The target is a phage related protein from Enterobacterales.

Target sequence: MANKHLHLNLKGEYFHAIRAGKKVEEYRLYNEYWRKRLEGREYTRLIIKWGYPSDDEKDRIIVLPYMGYEIKLIQHPLFGPDPVKVFAIKCDIYWQYRF

Starting binder sequence: MEEFIRIFREIMREAGANLSRERLRKLYRMFLEFLREKNIRMPRSRKEIMKIFIGMVDYAIGGGEFSLQ

In silico complex, binder last:
């Protein structure tokens, strides 16, 4: 079913880092919007897109198995010293070889 | 500005952060810059303000690419 895919549209720098295996998690702010999309949802695939490509621009699309998320606290200069809850969506293209 | 700051505070409290007034004012200045950079009109509703702010934050903390459409 097509609605079993989670789509993330990313800046090029982050897309390339995922494709290179350098970036293994993608953060989204913990809030009601992302809770509705992630909590209690079963996805089969994670679709990573560089910007908003058309479907035939395959070199701007990465298809991964959906590996879920973790809830983490991060510190980011934007928010000062206080930790902030995020969804850490797993996007490790080598996940199956690490576990 | 005060309405925006109240909305930003509410969103950040859901994420477990009780930001200072100074930090929230900085976020407001960044929000205005984000509107300008992305050629986005000043939002008129709470729903629009929330959507753009969350998009700005995700753009900053992750790789999220923002689009209104």
């Amino acid at each position: 079913m097509a609605n079993k895919h989670l789509h993330l549209n990313l800046k090029g720098e982050y897309f390339h880092a995922i494709r290179a295996g350098k970036k293994v998690e993608e953060y989204r702010l913990y809030n009601e919007y992302w809770r509705k999309r992630l909590e209690g949802r079963e996805y089969t695939r994670l679709i990573i897109k560089w910007g908003y490509p058309s479907d035939d621009e395959k070199d701007r699309i990465i298809v991964l198995p959906y590996m879920g998320y973790e809830i983490k606290l991060i510190q980011h200069p934007l928010f000062g010293p206080d930790p902030v809850k995020v969804f850490a969506i797993k996007c490790d293209i080598y996940w199956q070889y690490r576990f | 500005m005060e309405e925006f700051i109240r909305i930003f505070r509410e969103i950040m409290r859901e994420a477990g952060a009780n930001l200072s007034r100074e930090r929230l004012r900085k976020l407001y200045r960044m929000f205005l810059e984000f509107l300008r950079e992305k050629n986005i009109r000043m939002p008129r509703s709470r729903k629009e303000i929330m959507k753009i702010f969350i998009g700005m934050v995700d753009y900053a903390i992750g790789g999220g690419e923002f689009s209104l459409q």

All structures here are predictions, and each effect on binding is judged by scoring the modelled interface, not by measurement.

The first step makes the mutation S67E in the binder's C-terminal loop, where serine rests against target Y52. The variant is superior by the score and becomes the current lead. E67 stays against Y52 and adds a hydrogen bond to it from the backbone, while binder E65 shifts its packing from target N9 to K11. Since the new bond uses the main chain, the benefit may come from how the loop sits more than from the added charge.

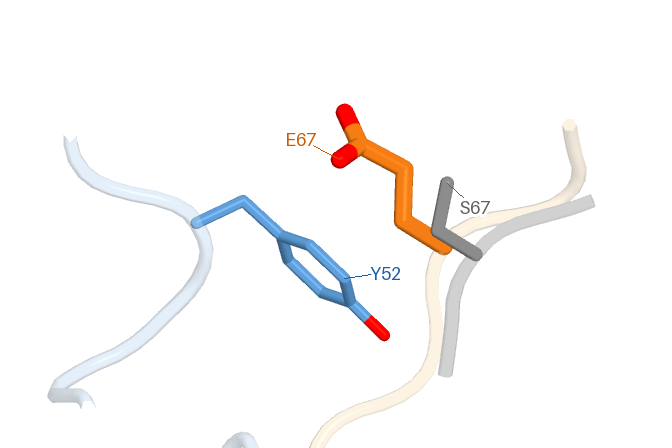
S67E beside target Y52, with the old side chain in gray, the new one in orange and the target residue in blue. These views use one predicted model apiece and draw its polar contacts as dashes; only those that persist from model to model count as bonds in the text.

G63M and E65L come together in the same loop. The G63 backbone hydrogen-bonds to target K11 and E26, while E65 makes backbone bonds to target N9 and Y52 and lies against L10, K11 and Y52. The pair is predicted to be severely damaging and is dropped. M63 now meets target E13 and Y14, L65 moves to target E25 and Y27, and binder residues 59, 64 and 67 also lose backbone bonds. Displacement of the loop probably explains the loss, though neither mutation can be blamed alone.

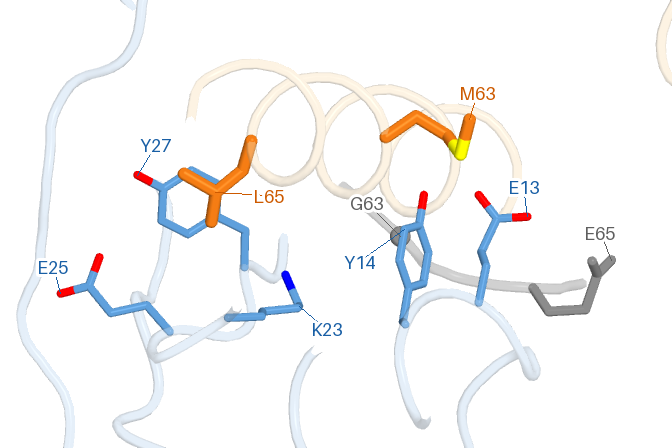
G63M and E65L with target E13, Y14, K23, E25 and Y27, the old binder superimposed on the new pose.

G64N replaces a loop glycine whose backbone bonds to target E26. The change is predicted to be tolerated, and the current lead stands. Asparagine leans on target R28 but gives up the E26 bond, so gain and loss may cancel.

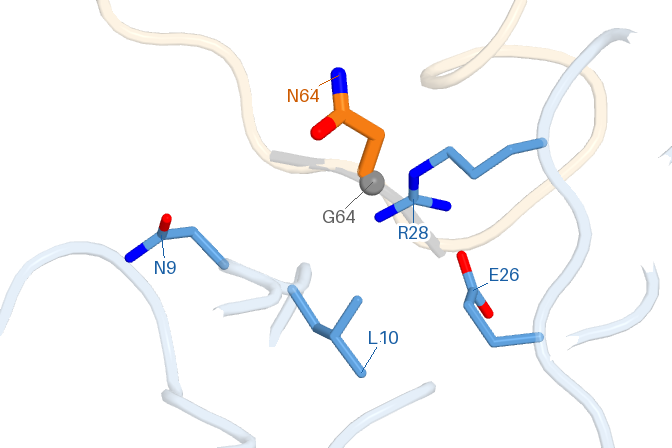
G64N among target N9, L10, E26 and R28.

The next step combines M30D, at a second-helix methionine touching target L78, with G64S, at the glycine bonded to target E26. By the score this design is superior, and both mutations are carried forward. D30 still touches L78, and S64 keeps the E26 bond while adding one to target R28. Binder I61 also reaches R28, and E65 regains packing with target N9 but loses its bond to Y52. A small hydroxyl side chain plausibly suits this polar spot, but its effect cannot be separated from that of D30.

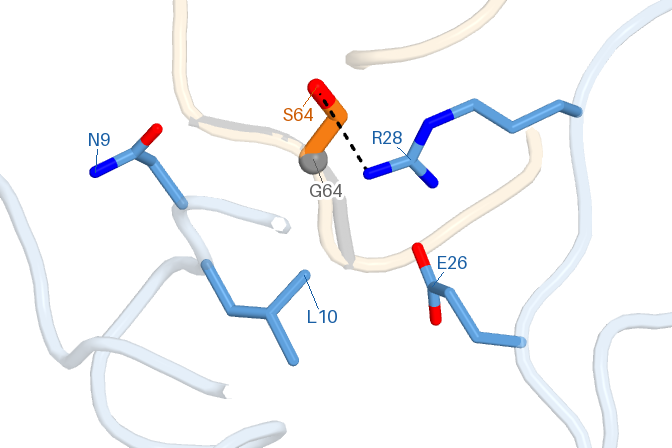
G64S among target N9, L10, E26 and R28.

L19W enlarges a leucine in the loop after the first helix, next to target F79 and D82. The result is inferior by the score, so leucine stays. Tryptophan keeps only the F79 contact, and binder R23 leaves F79 for a salt bridge with D82, while binder V57 gains target L78. The bulky ring may disturb the packing around F79 more than these new contacts repay.

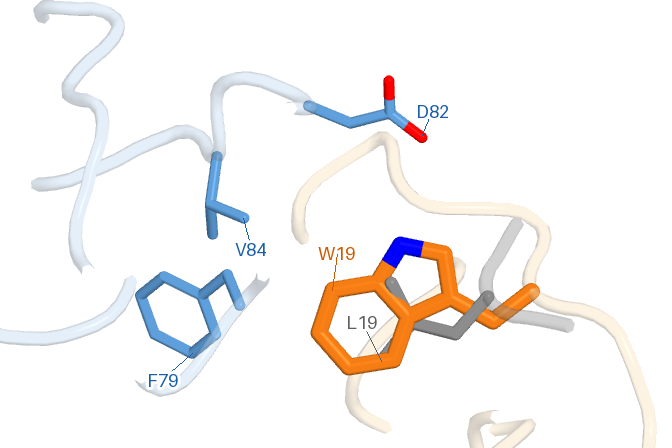
L19W near target F79, D82 and V84.

In the third helix, Y59S removes a ring from a residue that lies against target K11 and bonds to it through the backbone. The mutation is predicted to be advantageous and joins the current lead. Serine retains the backbone bond and adds a side-chain hydrogen bond to K11, suggesting that this lysine is better served by a small polar partner. Elsewhere, binder I61 reaches target I74, and E65 recovers its bond to Y52 while losing its packing with N9. Binder S64 loses its bond to target E26.

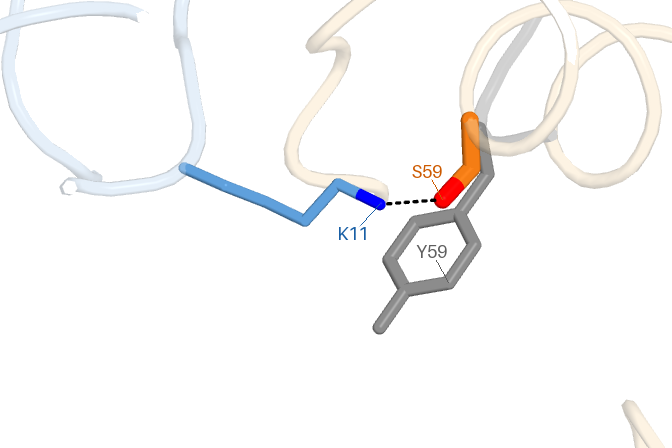
Y59S beside target K11.

E67Q removes the charge from the loop residue that touches target Y52 and forms a backbone bond with it. The score is essentially unchanged, and glutamate is retained. Glutamine makes the same contacts, so the negative charge appears dispensable.

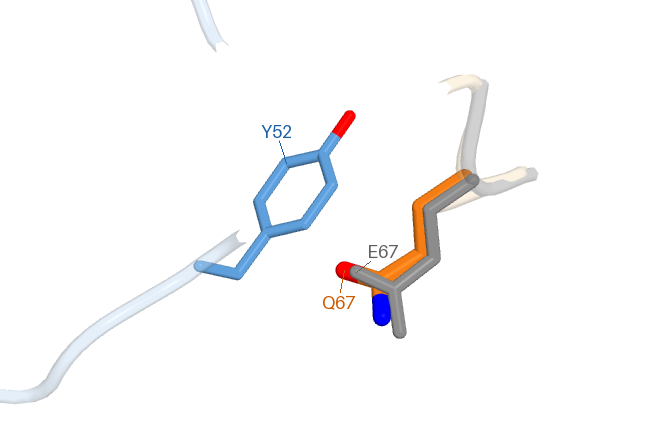
E67Q beside target Y52.

I54L moves the branch point of a third-helix side chain that rests on target N31. This substitution is predicted to be tolerated but is not adopted. Leucine spreads across target L29, N31, Y33 and W34, and the contacts do not explain why this broader coverage brings no benefit.

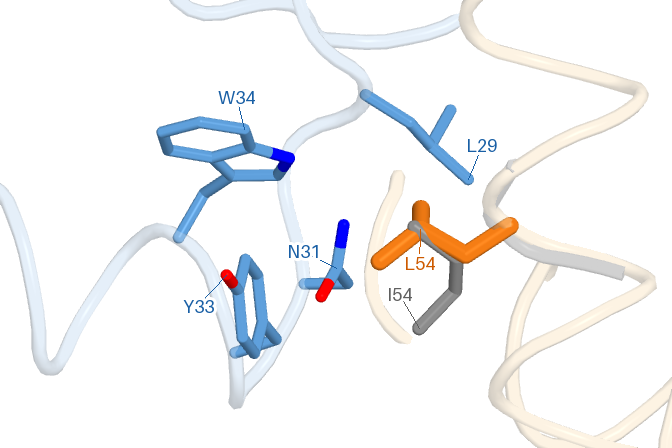
I54L with target L29, N31, Y33 and W34.

I61F is then paired with E65D. In the third helix, I61 nestles among target Y27, R28, L29, I74, H76 and F79, while E65 lies along target N9, L10, K11 and Y52. The combination is inferior by the score and is set aside. F61 exchanges F79 for target V86, and binder L27 takes over from L19 against F79. D65 loses its backbone bonds and only grazes Y52. Either an oversized ring or a shortened loop side chain could be responsible.

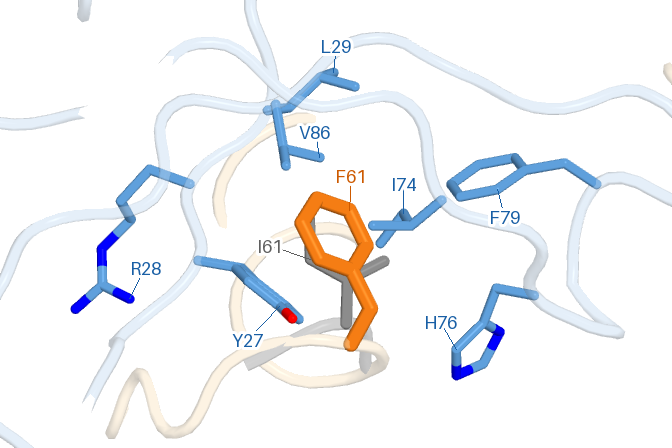
I61F among target Y27, R28, L29, I74, H76, F79 and V86.

G62Q and E67D alter a loop glycine that only brushes target K11, Y14, E26 and Y27, and the glutamate on target Y52. The prediction is that they are strongly damaging, and neither is kept. D67 preserves the Y52 contacts, whereas Q62 presses against E26 and Y27. Binder I61 loses target L29 and I74, and binder G63 loses its bond to E26. This pattern suggests there is little room for a side chain at position 62, although that mutation is not tested alone.

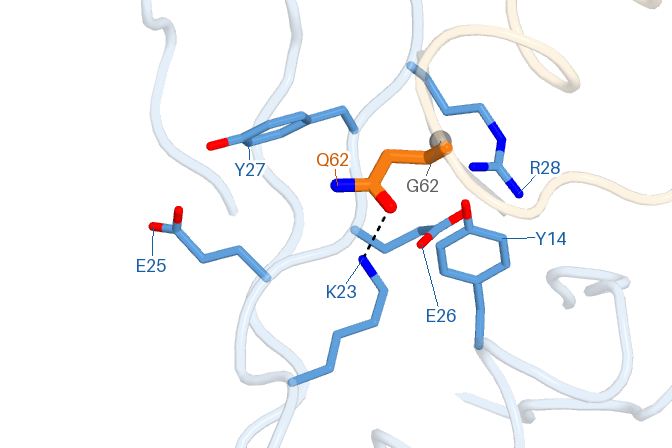
G62Q with target Y14, K23, E25, E26, Y27 and R28.

D58M replaces a third-helix aspartate that sits against target R28 and hydrogen-bonds to W34 and the backbone of L29. The variant is far inferior by the score, and aspartate remains. Methionine touches target Y27, R28 and L29 but makes neither hydrogen bond, and binder I61 loses contact with R28 and L29. The short carboxylate probably positions the helix through directional bonds that nonpolar packing cannot replace.

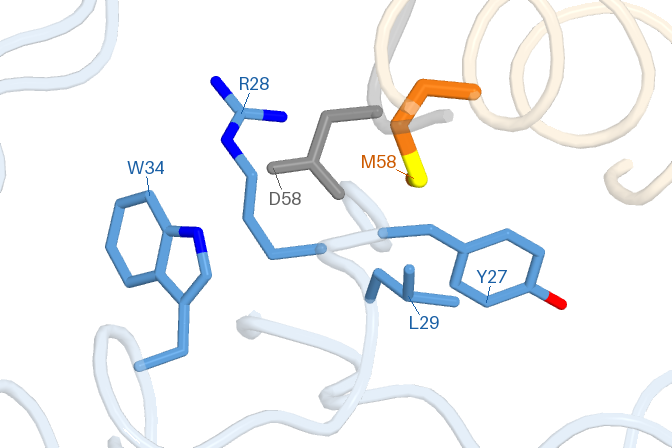
D58M with target Y27, R28, L29 and W34.

E65Q puts an amide on the loop residue that covers target L10, K11 and Y52 and makes backbone bonds to N9 and Y52. Its predicted effect is neutral, leaving the current lead in place. All these contacts survive. Set beside the earlier variants containing aspartate or leucine, this hints that a long polar side chain matters more than charge, though both of those carried a second mutation.

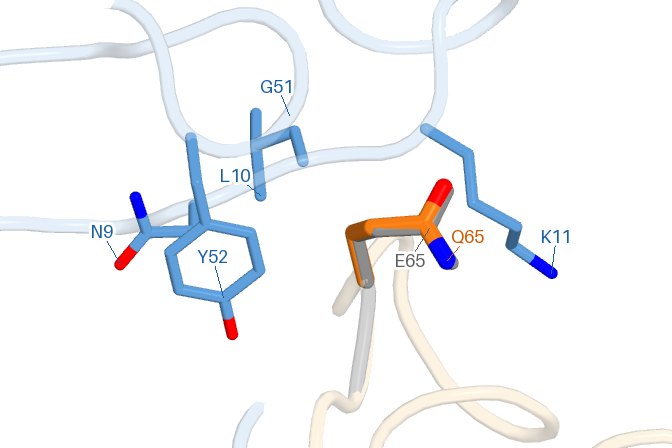
E65Q with target N9, L10, K11, G51 and Y52.

L19I reshapes the loop leucine lying against target F79. The two designs are comparable by the score, and leucine is kept. Isoleucine maintains the contact, so a similarly sized aliphatic group seems to fit more easily than tryptophan.

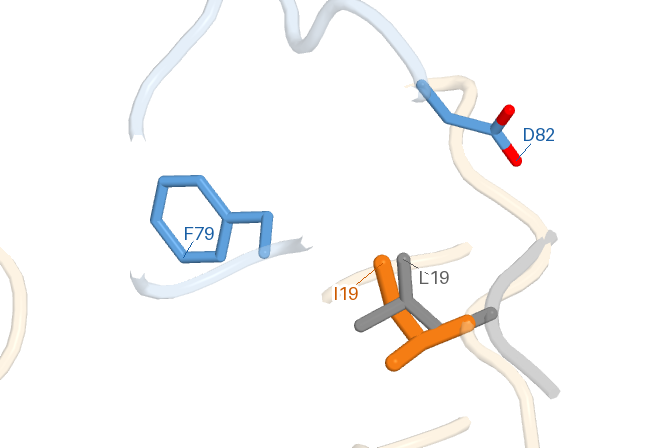
L19I near target F79 and D82.

R41P changes a loop residue with no persistent target contact, and E67S restores the original serine against target Y52. Together they are predicted to be tolerated, and neither is carried forward. P41 likewise stays clear of lasting contact, while S67 keeps both the packing and the backbone bond with Y52. That bond evidently does not require glutamate in this background, so side-chain chemistry alone does not explain the gain in the first step.

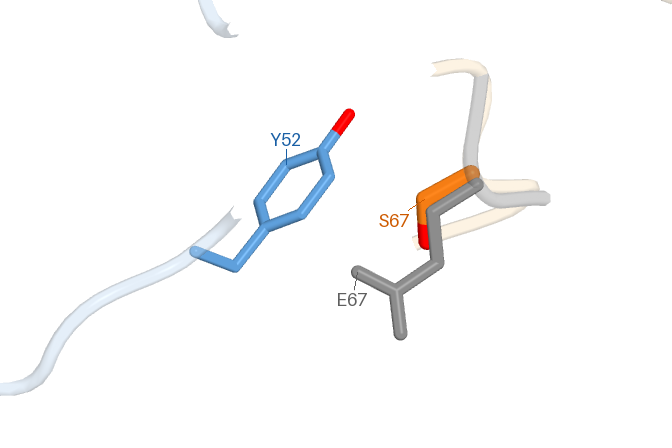
E67S beside target Y52.

I61L swaps in an isomer at the helical position surrounded by target Y27, R28, L29, I74, H76 and F79. The mutation is predicted to be damaging and is rejected. Leucine keeps L29, H76 and F79 and gains target V86, but lets go of Y27, R28 and I74, while binder L27 picks up F79. With size unchanged, the likely cause is shape: isoleucine branches closer to the backbone and appears to fit this pocket better.

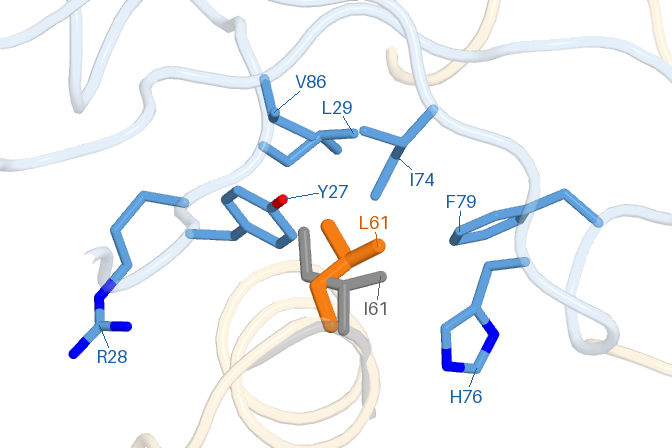
I61L among target Y27, R28, L29, I74, H76, F79 and V86.

L27V shortens a second-helix side chain in contact with target L78. The score hardly moves, and the current lead is unchanged. Valine only skims L78, while binder R23 gains a hydrogen bond to the backbone of target P77. Either the lost packing is minor or the new bond offsets it.

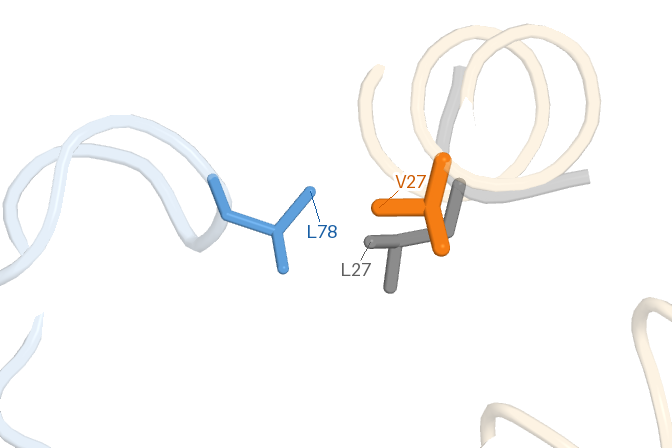
L27V beside target L78.

I61M and S64G change the pocket isoleucine and a loop serine that by now lies only loosely near target N9, L10, K11, E26 and R28. This pair proves inferior by the score and is discarded. G64 is just as loosely engaged, while M61 keeps most of the pocket but trades target I74 for V86. Methionine is the likelier cause, given the result with leucine, but a contribution from glycine cannot be excluded.

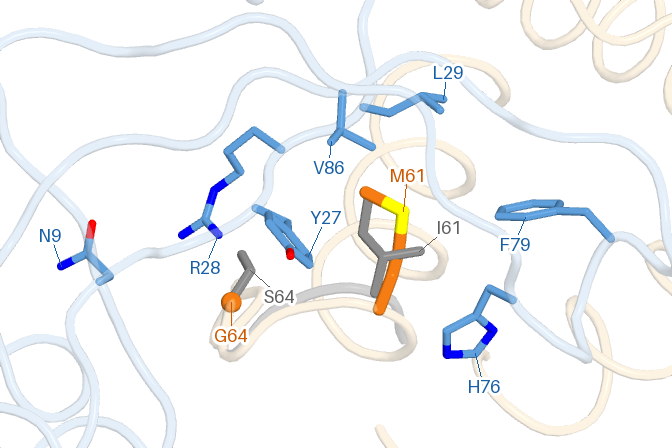
I61M and S64G with target N9, Y27, R28, L29, H76, F79 and V86.

A60Y adds a ring to a third-helix residue whose backbone bonds to target H76. Tyrosine is predicted to be tolerated, and alanine stays. The bond persists and the ring settles against target L78, suggesting that there is room here but little reward for filling it.

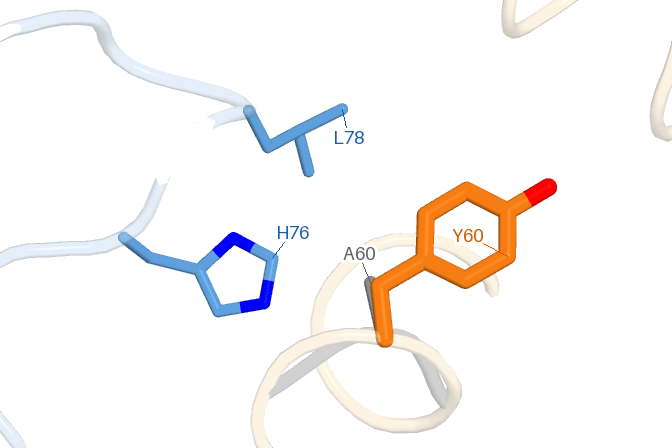
A60Y with target H76 and L78.

The best design overall carries M30D, Y59S, G64S and S67E. It is far superior to the starting binder by the score, and its interface is predicted with confidence.

Final binder sequence: MEEFIRIFREIMREAGANLSRERLRKLYRDFLEFLREKNIRMPRSRKEIMKIFIGMVDSAIGGSEFELQ

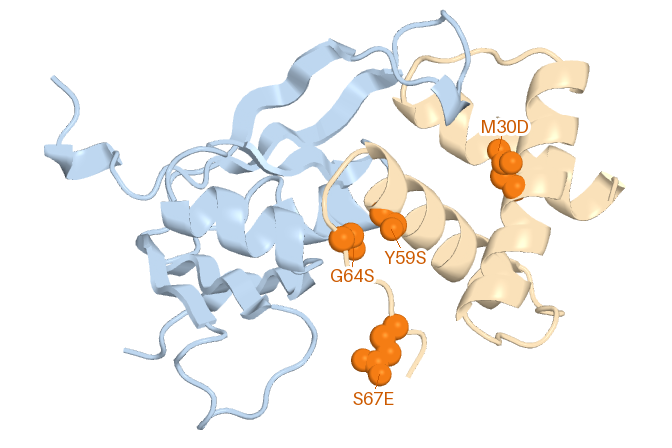
The whole final complex, with the target in pale blue, the binder in pale orange and the side chains that differ from the start as orange spheres.

Against this target, the predictions favor a third helix that combines precise polar bonding with a close hydrophobic fit. Binder position 58 is best left as aspartate, bonded to target W34 and the L29 backbone, and position 61 as isoleucine, seated among target Y27, R28, L29, I74, H76 and F79. At position 59, a small serine able to bond with target K11 is preferred to tyrosine. The first helix adds contacts that no step tests, including binder M12 against target L29, F79 and V84, and a salt bridge from binder E14 to target R35.

In the C-terminal loop, the models favor preserving backbone bonds to target N9, K11, E26 and Y52. That points to glycine at binder positions 62 and 63, probably serine at 64, and glutamate or glutamine at 65, although much of this evidence comes from paired mutations. Position 67 accepts several polar residues, and position 19 suits a medium aliphatic side chain against target F79. Extra packing from positions 54 and 60 brings no predicted gain in binding. The changes to avoid are a nonpolar replacement at 58, a different shape at 61, a large ring at 19, and bulky side chains at 62 or 63.